The target is a DUF1844 domain-containing protein from Deltaproteobacteria.

Target sequence: MDQKSETNSINFETFVLSLATATFVALGEIENPVSKKKESNLEAAKQNIDILELLVQKTKSNLSEREDKLIQDVLYETRLRYVEKQKQ

Starting antibody Fv, with its heavy chain (HC) and light chain (LC) each numbered sequentially: VH: QVQLQQPGAELVRPGASVKLSCKASGYRFLFSSINWFKQRPDQGLEWIGRIYVINFITHYNQKFKDKAILTVDRSSSTAYMQLSSLTSEDSAVYYCTRPKGGLTSSLGLDYWGQGTSVTVSS VL: DVVMTQTPLSLPVSLGDQASISCRSSQTLLDSNGNNYLHWYLQKPGQSPKLLIYKASNRASGVPDRFSGSGSGTDFTLKISRVEAEDLGVYFCSQTVTSVITFGGGTKLEIK

Predicted structure:
Amino acid sequence: MDQKSETNSINFETFVLSLATATFVALGEIENPVSKKKESNLEAAKQNIDILELLVQKTKSNLSEREDKLIQDVLYETRLRYVEKQKQ
Amino acid sequence: QVQLQQPGAELVRPGASVKLSCKASGYRFLFSSINWFKQRPDQGLEWIGRIYVINFITHYNQKFKDKAILTVDRSSSTAYMQLSSLTSEDSAVYYCTRPKGGLTSSLGLDYWGQGTSVTVSS
Amino acid sequence: DVVMTQTPLSLPVSLGDQASISCRSSQTLLDSNGNNYLHWYLQKPGQSPKLLIYKASNRASGVPDRFSGSGSGTDFTLKISRVEAEDLGVYFCSQTVTSVITFGGGTKLEIK
């Protein structure tokens, strides 16, 4: 457990990275931290991607260059893997 | 082009610790994982563990849980493995590697470092 | 841990021969979607492993078509249709169905 990332701040970057991680877990790309197994829940993954898309819309013109690059990169990577996973 | 750069050799004394580095380049390190392997000539390849760069989640082979600590430095795109309480059993070549697609190992491991030869000698 | 057993341990060949290497796993590597999480690597002397085949039958980028993989479940085969000098080395199979990645003991392909 990294105490610095849990206790020091919630900010846009840590929130986006947390949501990205949850999306990768739901895609089965990263092991579920409880079961220790890779498990898929495509419905949950889609919901998280939709939340990321909503964040882009609601934060339009209010992100630093670094923040905007981060969320755009996260969206690209999660969408790509979502499409790849859909082939079942 | 994807590269994982490791130092060639480390000579260490019994009981000491060593920190092995794995410098990544040529891809988006943030959305990736690094796996670590031990290879001795008579024992093949053993998986030590993996670390996900995005939030430092680690998974360890139980055999190595008290031996190895995996970390990453996002700013330098470098993964590290610290081996502690070294004995002659720890003398081996240690590889870092990343999975095909960068993140999940389920598709095999398509890029490997050149390996660091660790020698534990009095 | 999933045990991976390769045969033979050593495979002497003449250049131009066909070679066949077997890998067996202690549990199925096939998932419910029809994917076999079995991969093949070549390690040449003094080099790190190189991915050849992933998910039983898919050639990795840059791997010649004389390499082919087949099999399902617990029994898998790597074939090299015409062995060349650059193919010599140790071949490993590996599974990724479990979080702990395991490798077979290797098959040394060498000139007789």

All structures and binding outcomes here are computed predictions, and none has been tested by experiment.

## Step 1: HC 30, 56 and 101

Q: Rate these swaps together as positive, negative or null for affinity: glutamate in place of HC Leu30, leucine in place of HC Phe56 and alanine in place of HC Gly101.

A: Strongly negative, by prediction, so the starting design remains the current lead. HC Leu30 rests against target Leu17, a nonpolar contact that charged glutamate does not keep. Alanine loses the backbone hydrogen bond from HC Gly101 to target Arg81. Neither residue at HC 56 holds a steady contact, so the other swaps are likelier causes.

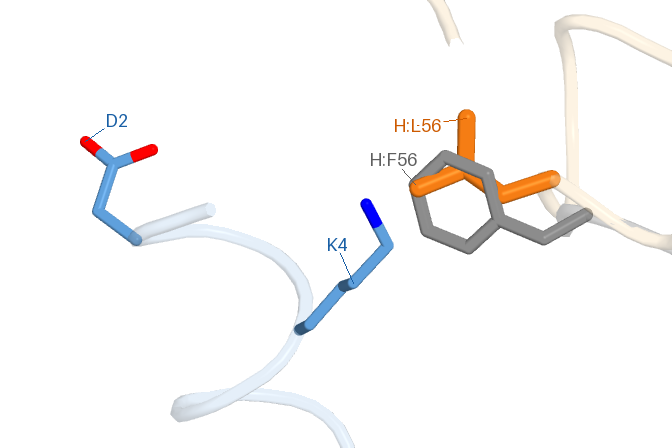
Leucine in place of HC Phe56 near target Asp2 and Lys4, with the old side chain gray, the new one orange and target residues blue. Throughout, dashed lines are the polar contacts of just the one model drawn; a bond that most other predictions lack is treated as absent in the text.

## Step 2: HC 103 and 104, LC 99

Q: Does the binder lose affinity with tyrosine in place of HC Leu103, lysine in place of HC Thr104 and aspartate in place of LC Ser99?

A: No, predicted affinity is about the same, and the current lead stays. Tyrosine keeps the leucine's contacts with target Phe24, Ile30 and Arg81, but not Glu29. Lysine gives up a hydrogen bond to target Lys38 and sits near the like-charged target Lys85. Target Glu31 loses its bonds to LC 99, HC Arg50 and HC Tyr52, perhaps because aspartate repels it. New contacts may compensate: HC Arg28 lies against target Glu77, and the HC Phe31 backbone bonds to target Arg81.

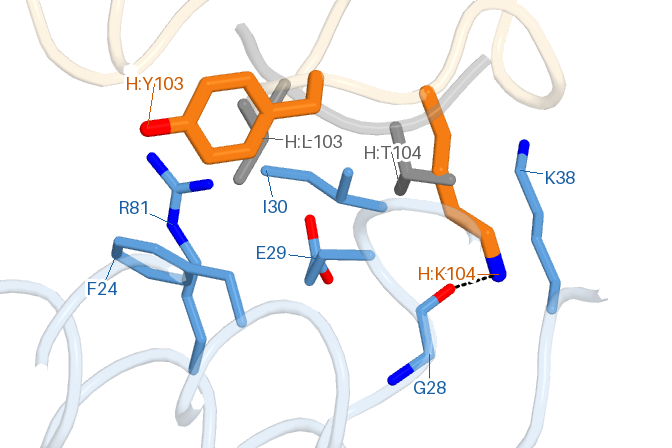
Tyrosine in place of HC Leu103 and lysine in place of HC Thr104, with target Phe24, Glu29, Ile30, Lys38 and Arg81.

## Step 3: HC 52, 54 and 106

Q: True or false: phenylalanine in place of each of HC Tyr52, Ile54 and Ser106 strengthens binding.

A: False; predicted binding is much weaker, and the swaps are dropped. The variant cannot be placed reliably on the target. In the current lead, HC Tyr52 in CDR-H2 touches target Ile30 and hydrogen-bonds to Glu31, which phenylalanine's side chain cannot do. HC Ile54 nestles against target Leu17 and Phe24, and HC Ser106 grazes target Lys38. The missing hydroxyl or the added bulk could be responsible.

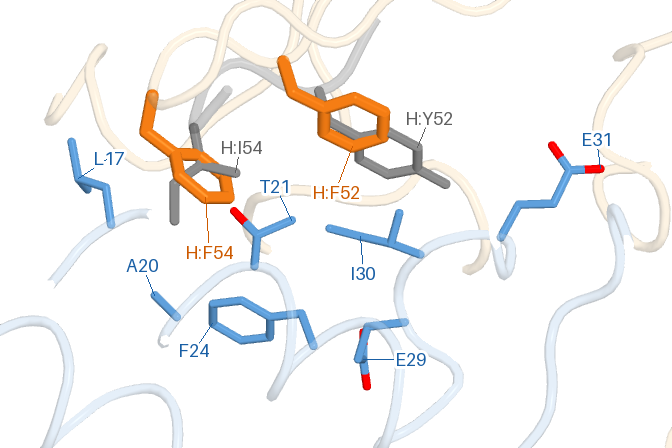
Phenylalanine in place of HC Ile54 and HC Tyr52, with target Leu17, Phe24, Ile30 and Glu31.

## Step 4: HC 30 and 50, LC 33

Q: Say we put serine in place of HC Leu30, tyrosine in place of HC Arg50 and glutamine in place of LC Asn33. Gain, loss or no real change?

A: A large predicted loss, so none is kept. No dependable binding pose emerges. Tyrosine lacks the charge for HC Arg50's salt bridge to target Glu31, and small, polar serine seems a poor partner for target Leu17. LC Asn33 only brushes target Gln88 to begin with.

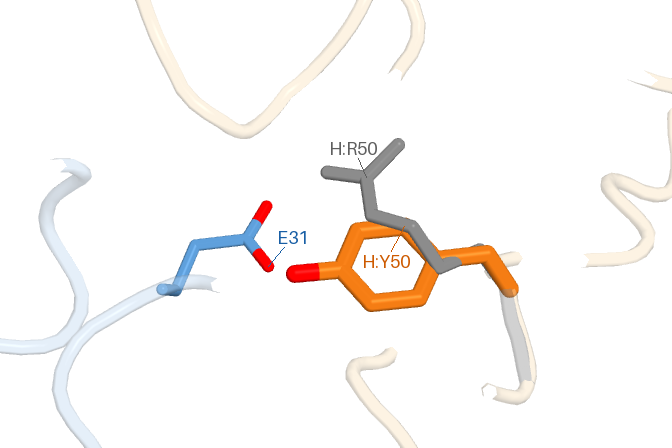
Tyrosine in place of HC Arg50 beside target Glu31, with the variant laid onto the earlier design's pose.

## Step 5: HC 31, 50 and 56

Q: How does a variant with tyrosine in place of HC Phe31, aspartate in place of HC Arg50 and leucine in place of HC Phe56 compare with the current lead?

A: It is predicted to fall far short and is set aside. Its position on the target is uncertain. Aspartate would face target Glu31 with a like charge where there was a salt bridge. HC Phe31, in CDR-H1, lies against target Phe24, Asp73, Val74 and Glu77, where an added hydroxyl may not fit. The effects cannot be separated.

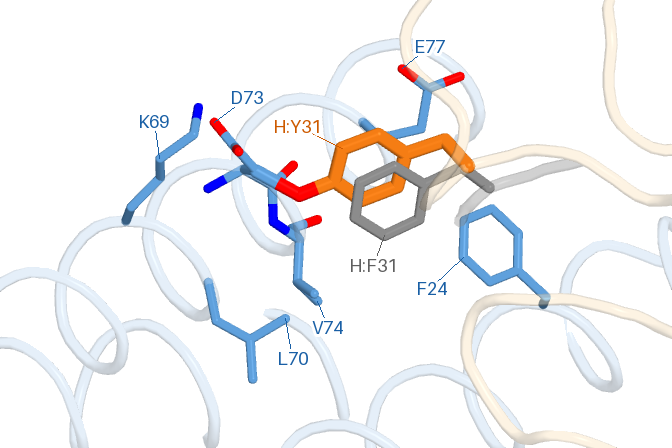
Tyrosine in place of HC Phe31, with target Phe24, Asp73, Val74 and Glu77.

## Step 6: LC 97

Q: Is alanine in place of LC Val97 positive, negative or null for affinity?

A: Null, by prediction, and valine stays. Neither side chain at this CDR-L3 position contacts the target steadily, which probably explains why trimming it matters so little.

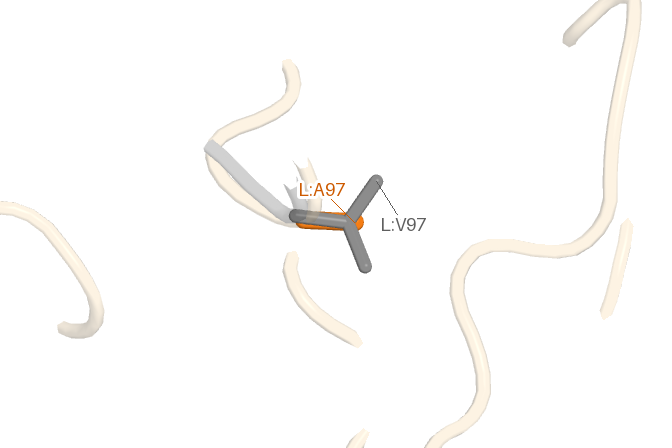
Alanine in place of LC Val97, with no target residue close enough to draw.

## Step 7: HC 58, 101 and 104

Q: Does the binder lose affinity with valine in place of HC Thr58, asparagine in place of HC Gly101 and serine in place of HC Thr104?

A: No, it gains predicted affinity and becomes the current lead. In CDR-H3, asparagine keeps the backbone hydrogen bond to target Arg81, and its polar side chain allows a new one to target Glu29. Serine, like threonine, touches target Glu29 and hydrogen-bonds to Lys38. HC 58 has no steady contact either way. The new bond is a plausible cause, though asparagine is not tested alone.

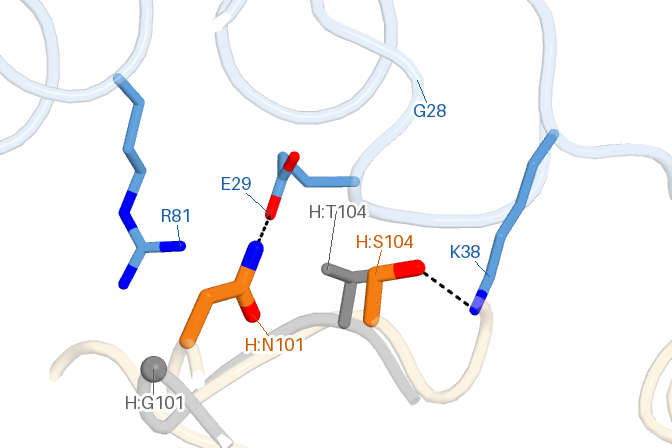
Serine in place of HC Thr104 and asparagine in place of HC Gly101, with target Glu29, Lys38 and Arg81.

## Step 8: HC 28

Q: True or false: lysine in place of HC Arg28 strengthens binding.

A: True, predicted binding improves, and this variant takes over as the current lead. Both residues form a salt bridge from CDR-H1 to target Asp73, so a positive charge suits this acidic stretch of helix. The gain belongs to this swap alone, but the contacts do not explain it.

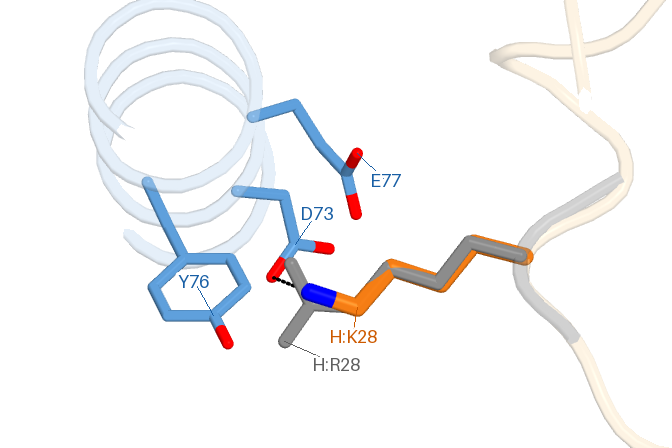
Lysine in place of HC Arg28, with target Asp73, Tyr76 and Glu77.

## Step 9: HC 31

Q: Say we put isoleucine in place of HC Phe31. Gain, loss or no real change?

A: A large predicted loss, so phenylalanine stays. This swap alone leaves the model without a reliable pose. The flat ring spans target Phe24, Asp73, Val74 and Glu77, and shorter, branched isoleucine probably cannot cover that surface. Being hydrophobic appears insufficient here.

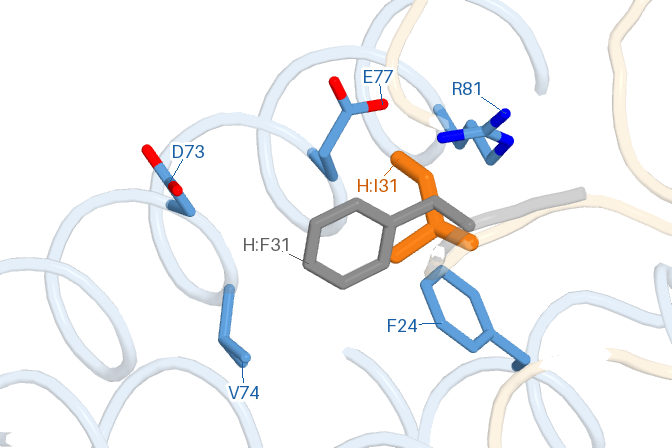
Isoleucine in place of HC Phe31, laid onto the earlier design's pose, with target Phe24, Asp73, Val74 and Glu77.

## Step 10: HC 55, 56 and 101

Q: How do alanine in place of HC Asn55, tryptophan in place of HC Phe56 and leucine in place of HC Asn101 compare with the current lead?

A: The variant is predicted to do far worse and is discarded. Leucine loses the hydrogen bonds to target Glu29 and Arg81. The binder shifts, parting HC Leu103 from target Glu29 and Ile30, and HC Ser104 from Glu29. HC 55 still only grazes target Thr21 and HC 56 still has no steady contact, which points tentatively to HC 101.

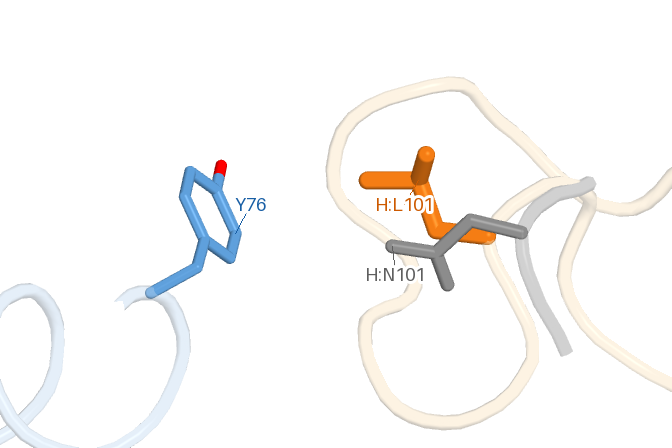
Leucine in place of HC Asn101 near target Tyr76, with the old binder laid onto the new pose.

## Step 11: HC 30 and 101, LC 55

Q: Rate this set as positive, negative or null for affinity: tyrosine in place of HC Leu30, proline in place of HC Asn101 and leucine in place of LC Lys55.

A: Strongly negative, by prediction; the current lead holds. Tyrosine keeps the contact with target Leu17, and LC 55 makes no steady contact before or after. Proline, which has neither a polar side chain nor a backbone NH, loses the hydrogen bonds to target Glu29 and Arg81. That is the most visible explanation.

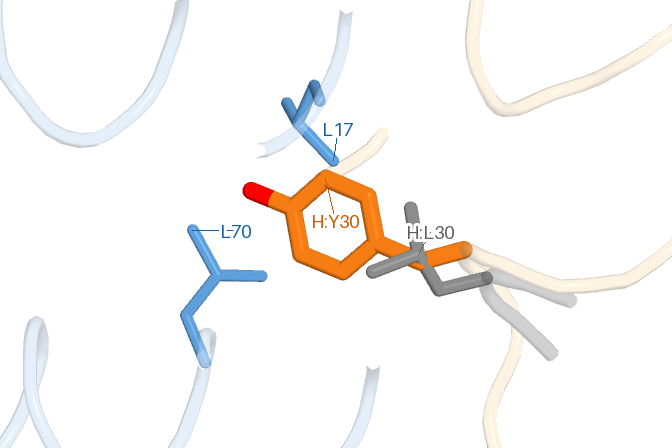
Tyrosine in place of HC Leu30, with target Leu17 and Leu70.

## Step 12: HC 50

Q: Does the binder lose affinity with leucine in place of HC Arg50?

A: Yes, predicted affinity drops, and arginine stays. The salt bridge from CDR-H2 to target Glu31 disappears, and uncharged leucine finds no contact to replace it. Because the swap comes alone, it is good evidence that this charge pair helps.

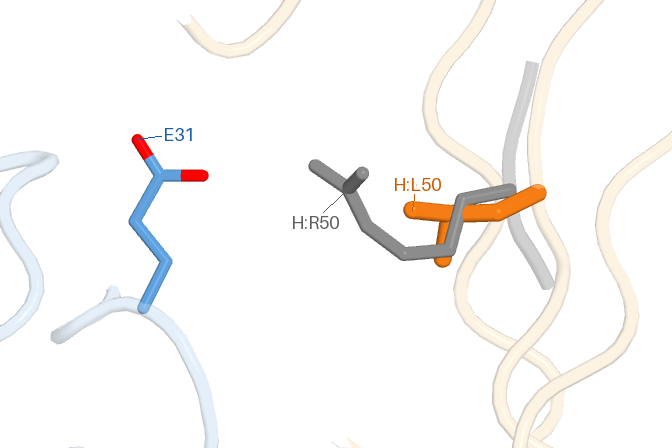
Leucine in place of HC Arg50, with target Glu31.

## Step 13: HC 50, 56 and 102

Q: True or false: glycine in place of HC Arg50, serine in place of HC Phe56 and methionine in place of HC Gly102 strengthen binding.

A: False; predicted binding is far weaker, and nothing is carried forward. The salt bridge to target Glu31 goes again, although HC His59 gains a hydrogen bond to that residue. Methionine only skims target Arg81, HC 56 remains without steady contact, and HC Ser104 loses touch with target Glu29. The drop exceeds that in step 12, so glycine's flexibility or the accompanying swaps may add to the cost.

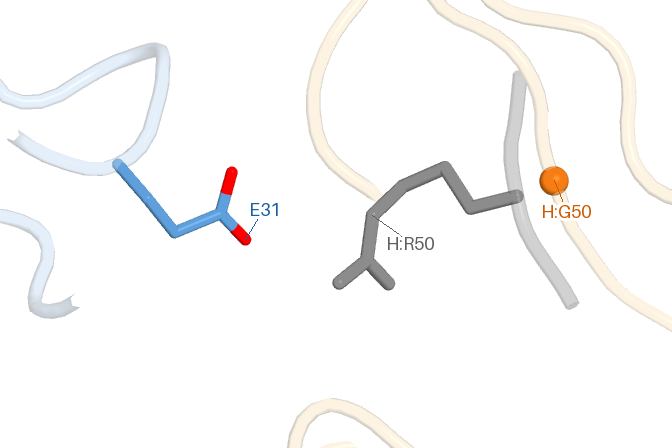
Glycine in place of HC Arg50, with target Glu31.

## Step 14: HC 52, 105 and 106

Q: Say we put asparagine in place of HC Tyr52, proline in place of HC Ser105 and glycine in place of HC Ser106. Gain, loss or no real change?

A: A large predicted loss, and the set is dropped. Asparagine hardly reaches target Ile30 and loses tyrosine's contact and hydrogen bond with Glu31. The HC Arg50 salt bridge also breaks, suggesting that the ring helps hold this target loop in position. The serines only graze target Lys38, but replacing them could also reshape CDR-H3.

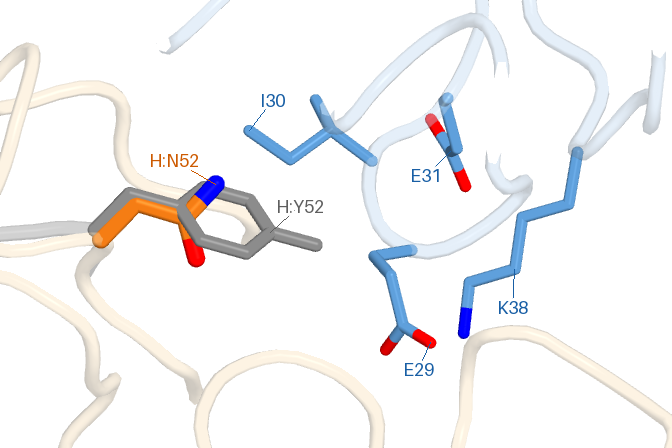
Asparagine in place of HC Tyr52, with target Glu29, Ile30, Glu31 and Lys38.

## Step 15: HC 28, 31 and 104

Q: How do arginine in place of HC Lys28, methionine in place of HC Phe31 and proline in place of HC Ser104 compare with the current lead?

A: The variant is predicted to underperform by a wide margin and is not kept. Arginine touches more of the target, including Tyr76, and forms salt bridges with Asp73 and Glu77, yet it reverses the helpful swap of step 8. Methionine meets the same residues as phenylalanine, though perhaps less snugly. Proline loses the hydrogen bond to target Lys38, and HC Asn101 loses its bond to target Glu29. Any of these changes could contribute.

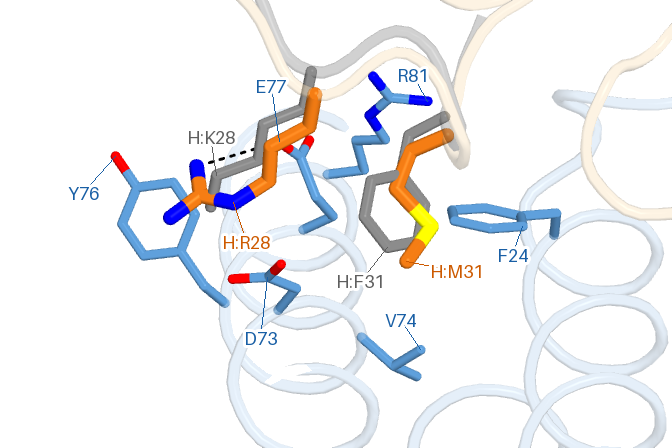
Methionine in place of HC Phe31 and arginine in place of HC Lys28, with target Phe24, Asp73, Val74, Tyr76 and Glu77.

## Step 16: HC 103, 107 and 110

Q: Rate this set as positive, negative or null for affinity: isoleucine in place of HC Leu103, serine in place of HC Leu107 and glycine in place of HC Asp110.

A: Positive, by prediction, making this the current lead. Isoleucine keeps leucine's contacts with target Phe24, Glu29, Ile30 and Arg81. HC 107 and 110 have no steady target contact before or after, while HC Asn101 gains a further hydrogen bond to target Arg81. CDR-H3 may settle into a better fit, but no single swap can be credited.

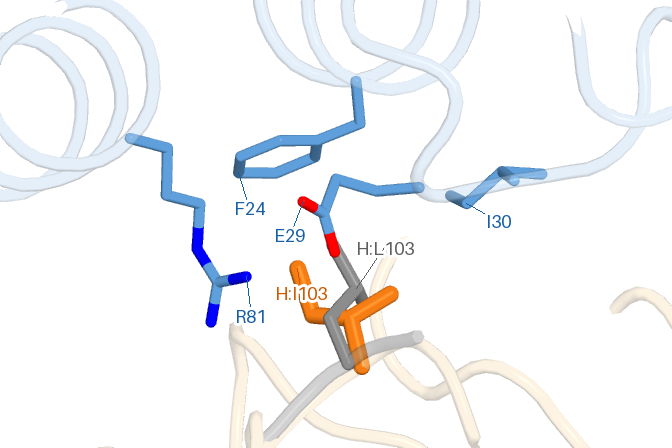
Isoleucine in place of HC Leu103, with target Phe24, Glu29, Ile30 and Arg81.

## What this target wants

The best design comes from step 16 and is predicted to bind far better than the start, with a confidently modelled interface. It carries HC Lys28, Val58, Asn101, Ile103, Ser104, Ser107 and Gly110, and an unchanged LC.

Final sequence: VH: QVQLQQPGAELVRPGASVKLSCKASGYKFLFSSINWFKQRPDQGLEWIGRIYVINFIVHYNQKFKDKAILTVDRSSSTAYMQLSSLTSEDSAVYYCTRPKNGISSSSGLGYWGQGTSVTVSS VL: DVVMTQTPLSLPVSLGDQASISCRSSQTLLDSNGNNYLHWYLQKPGQSPKLLIYKASNRASGVPDRFSGSGSGTDFTLKISRVEAEDLGVYFCSQTVTSVITFGGGTKLEIK

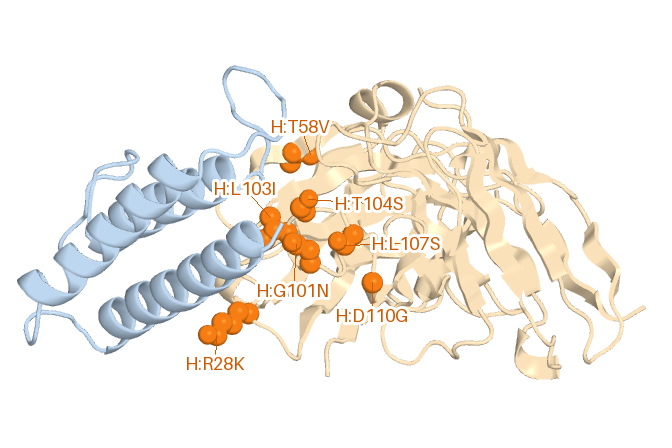
The final complex, with the target pale blue, the binder pale orange and side chains that differ from the start as orange spheres.

The predictions favor an interface carried by the HC. Against the target's helices, they favor phenylalanine at HC 31 and nonpolar side chains at HC 30, 54 and 103, covering target Leu17, Ala20, Phe24 and Val74. Beside target Asp73, lysine at HC 28 does better than arginine.

Along the target's loop, they favor arginine at HC 50 and tyrosine at HC 52, joined by HC His59 around target Glu31. Asparagine at HC 101 links target Glu29 and Arg81, and a small hydroxyl side chain at HC 104 reaches target Lys38.

The clearest swaps to avoid are isoleucine at HC 31 and leucine at HC 50, each predicted to weaken binding on its own. Evidence from combined swaps also argues, less firmly, against other replacements for HC Arg50, changes to HC Leu30 or Tyr52, and nonpolar side chains at HC 101.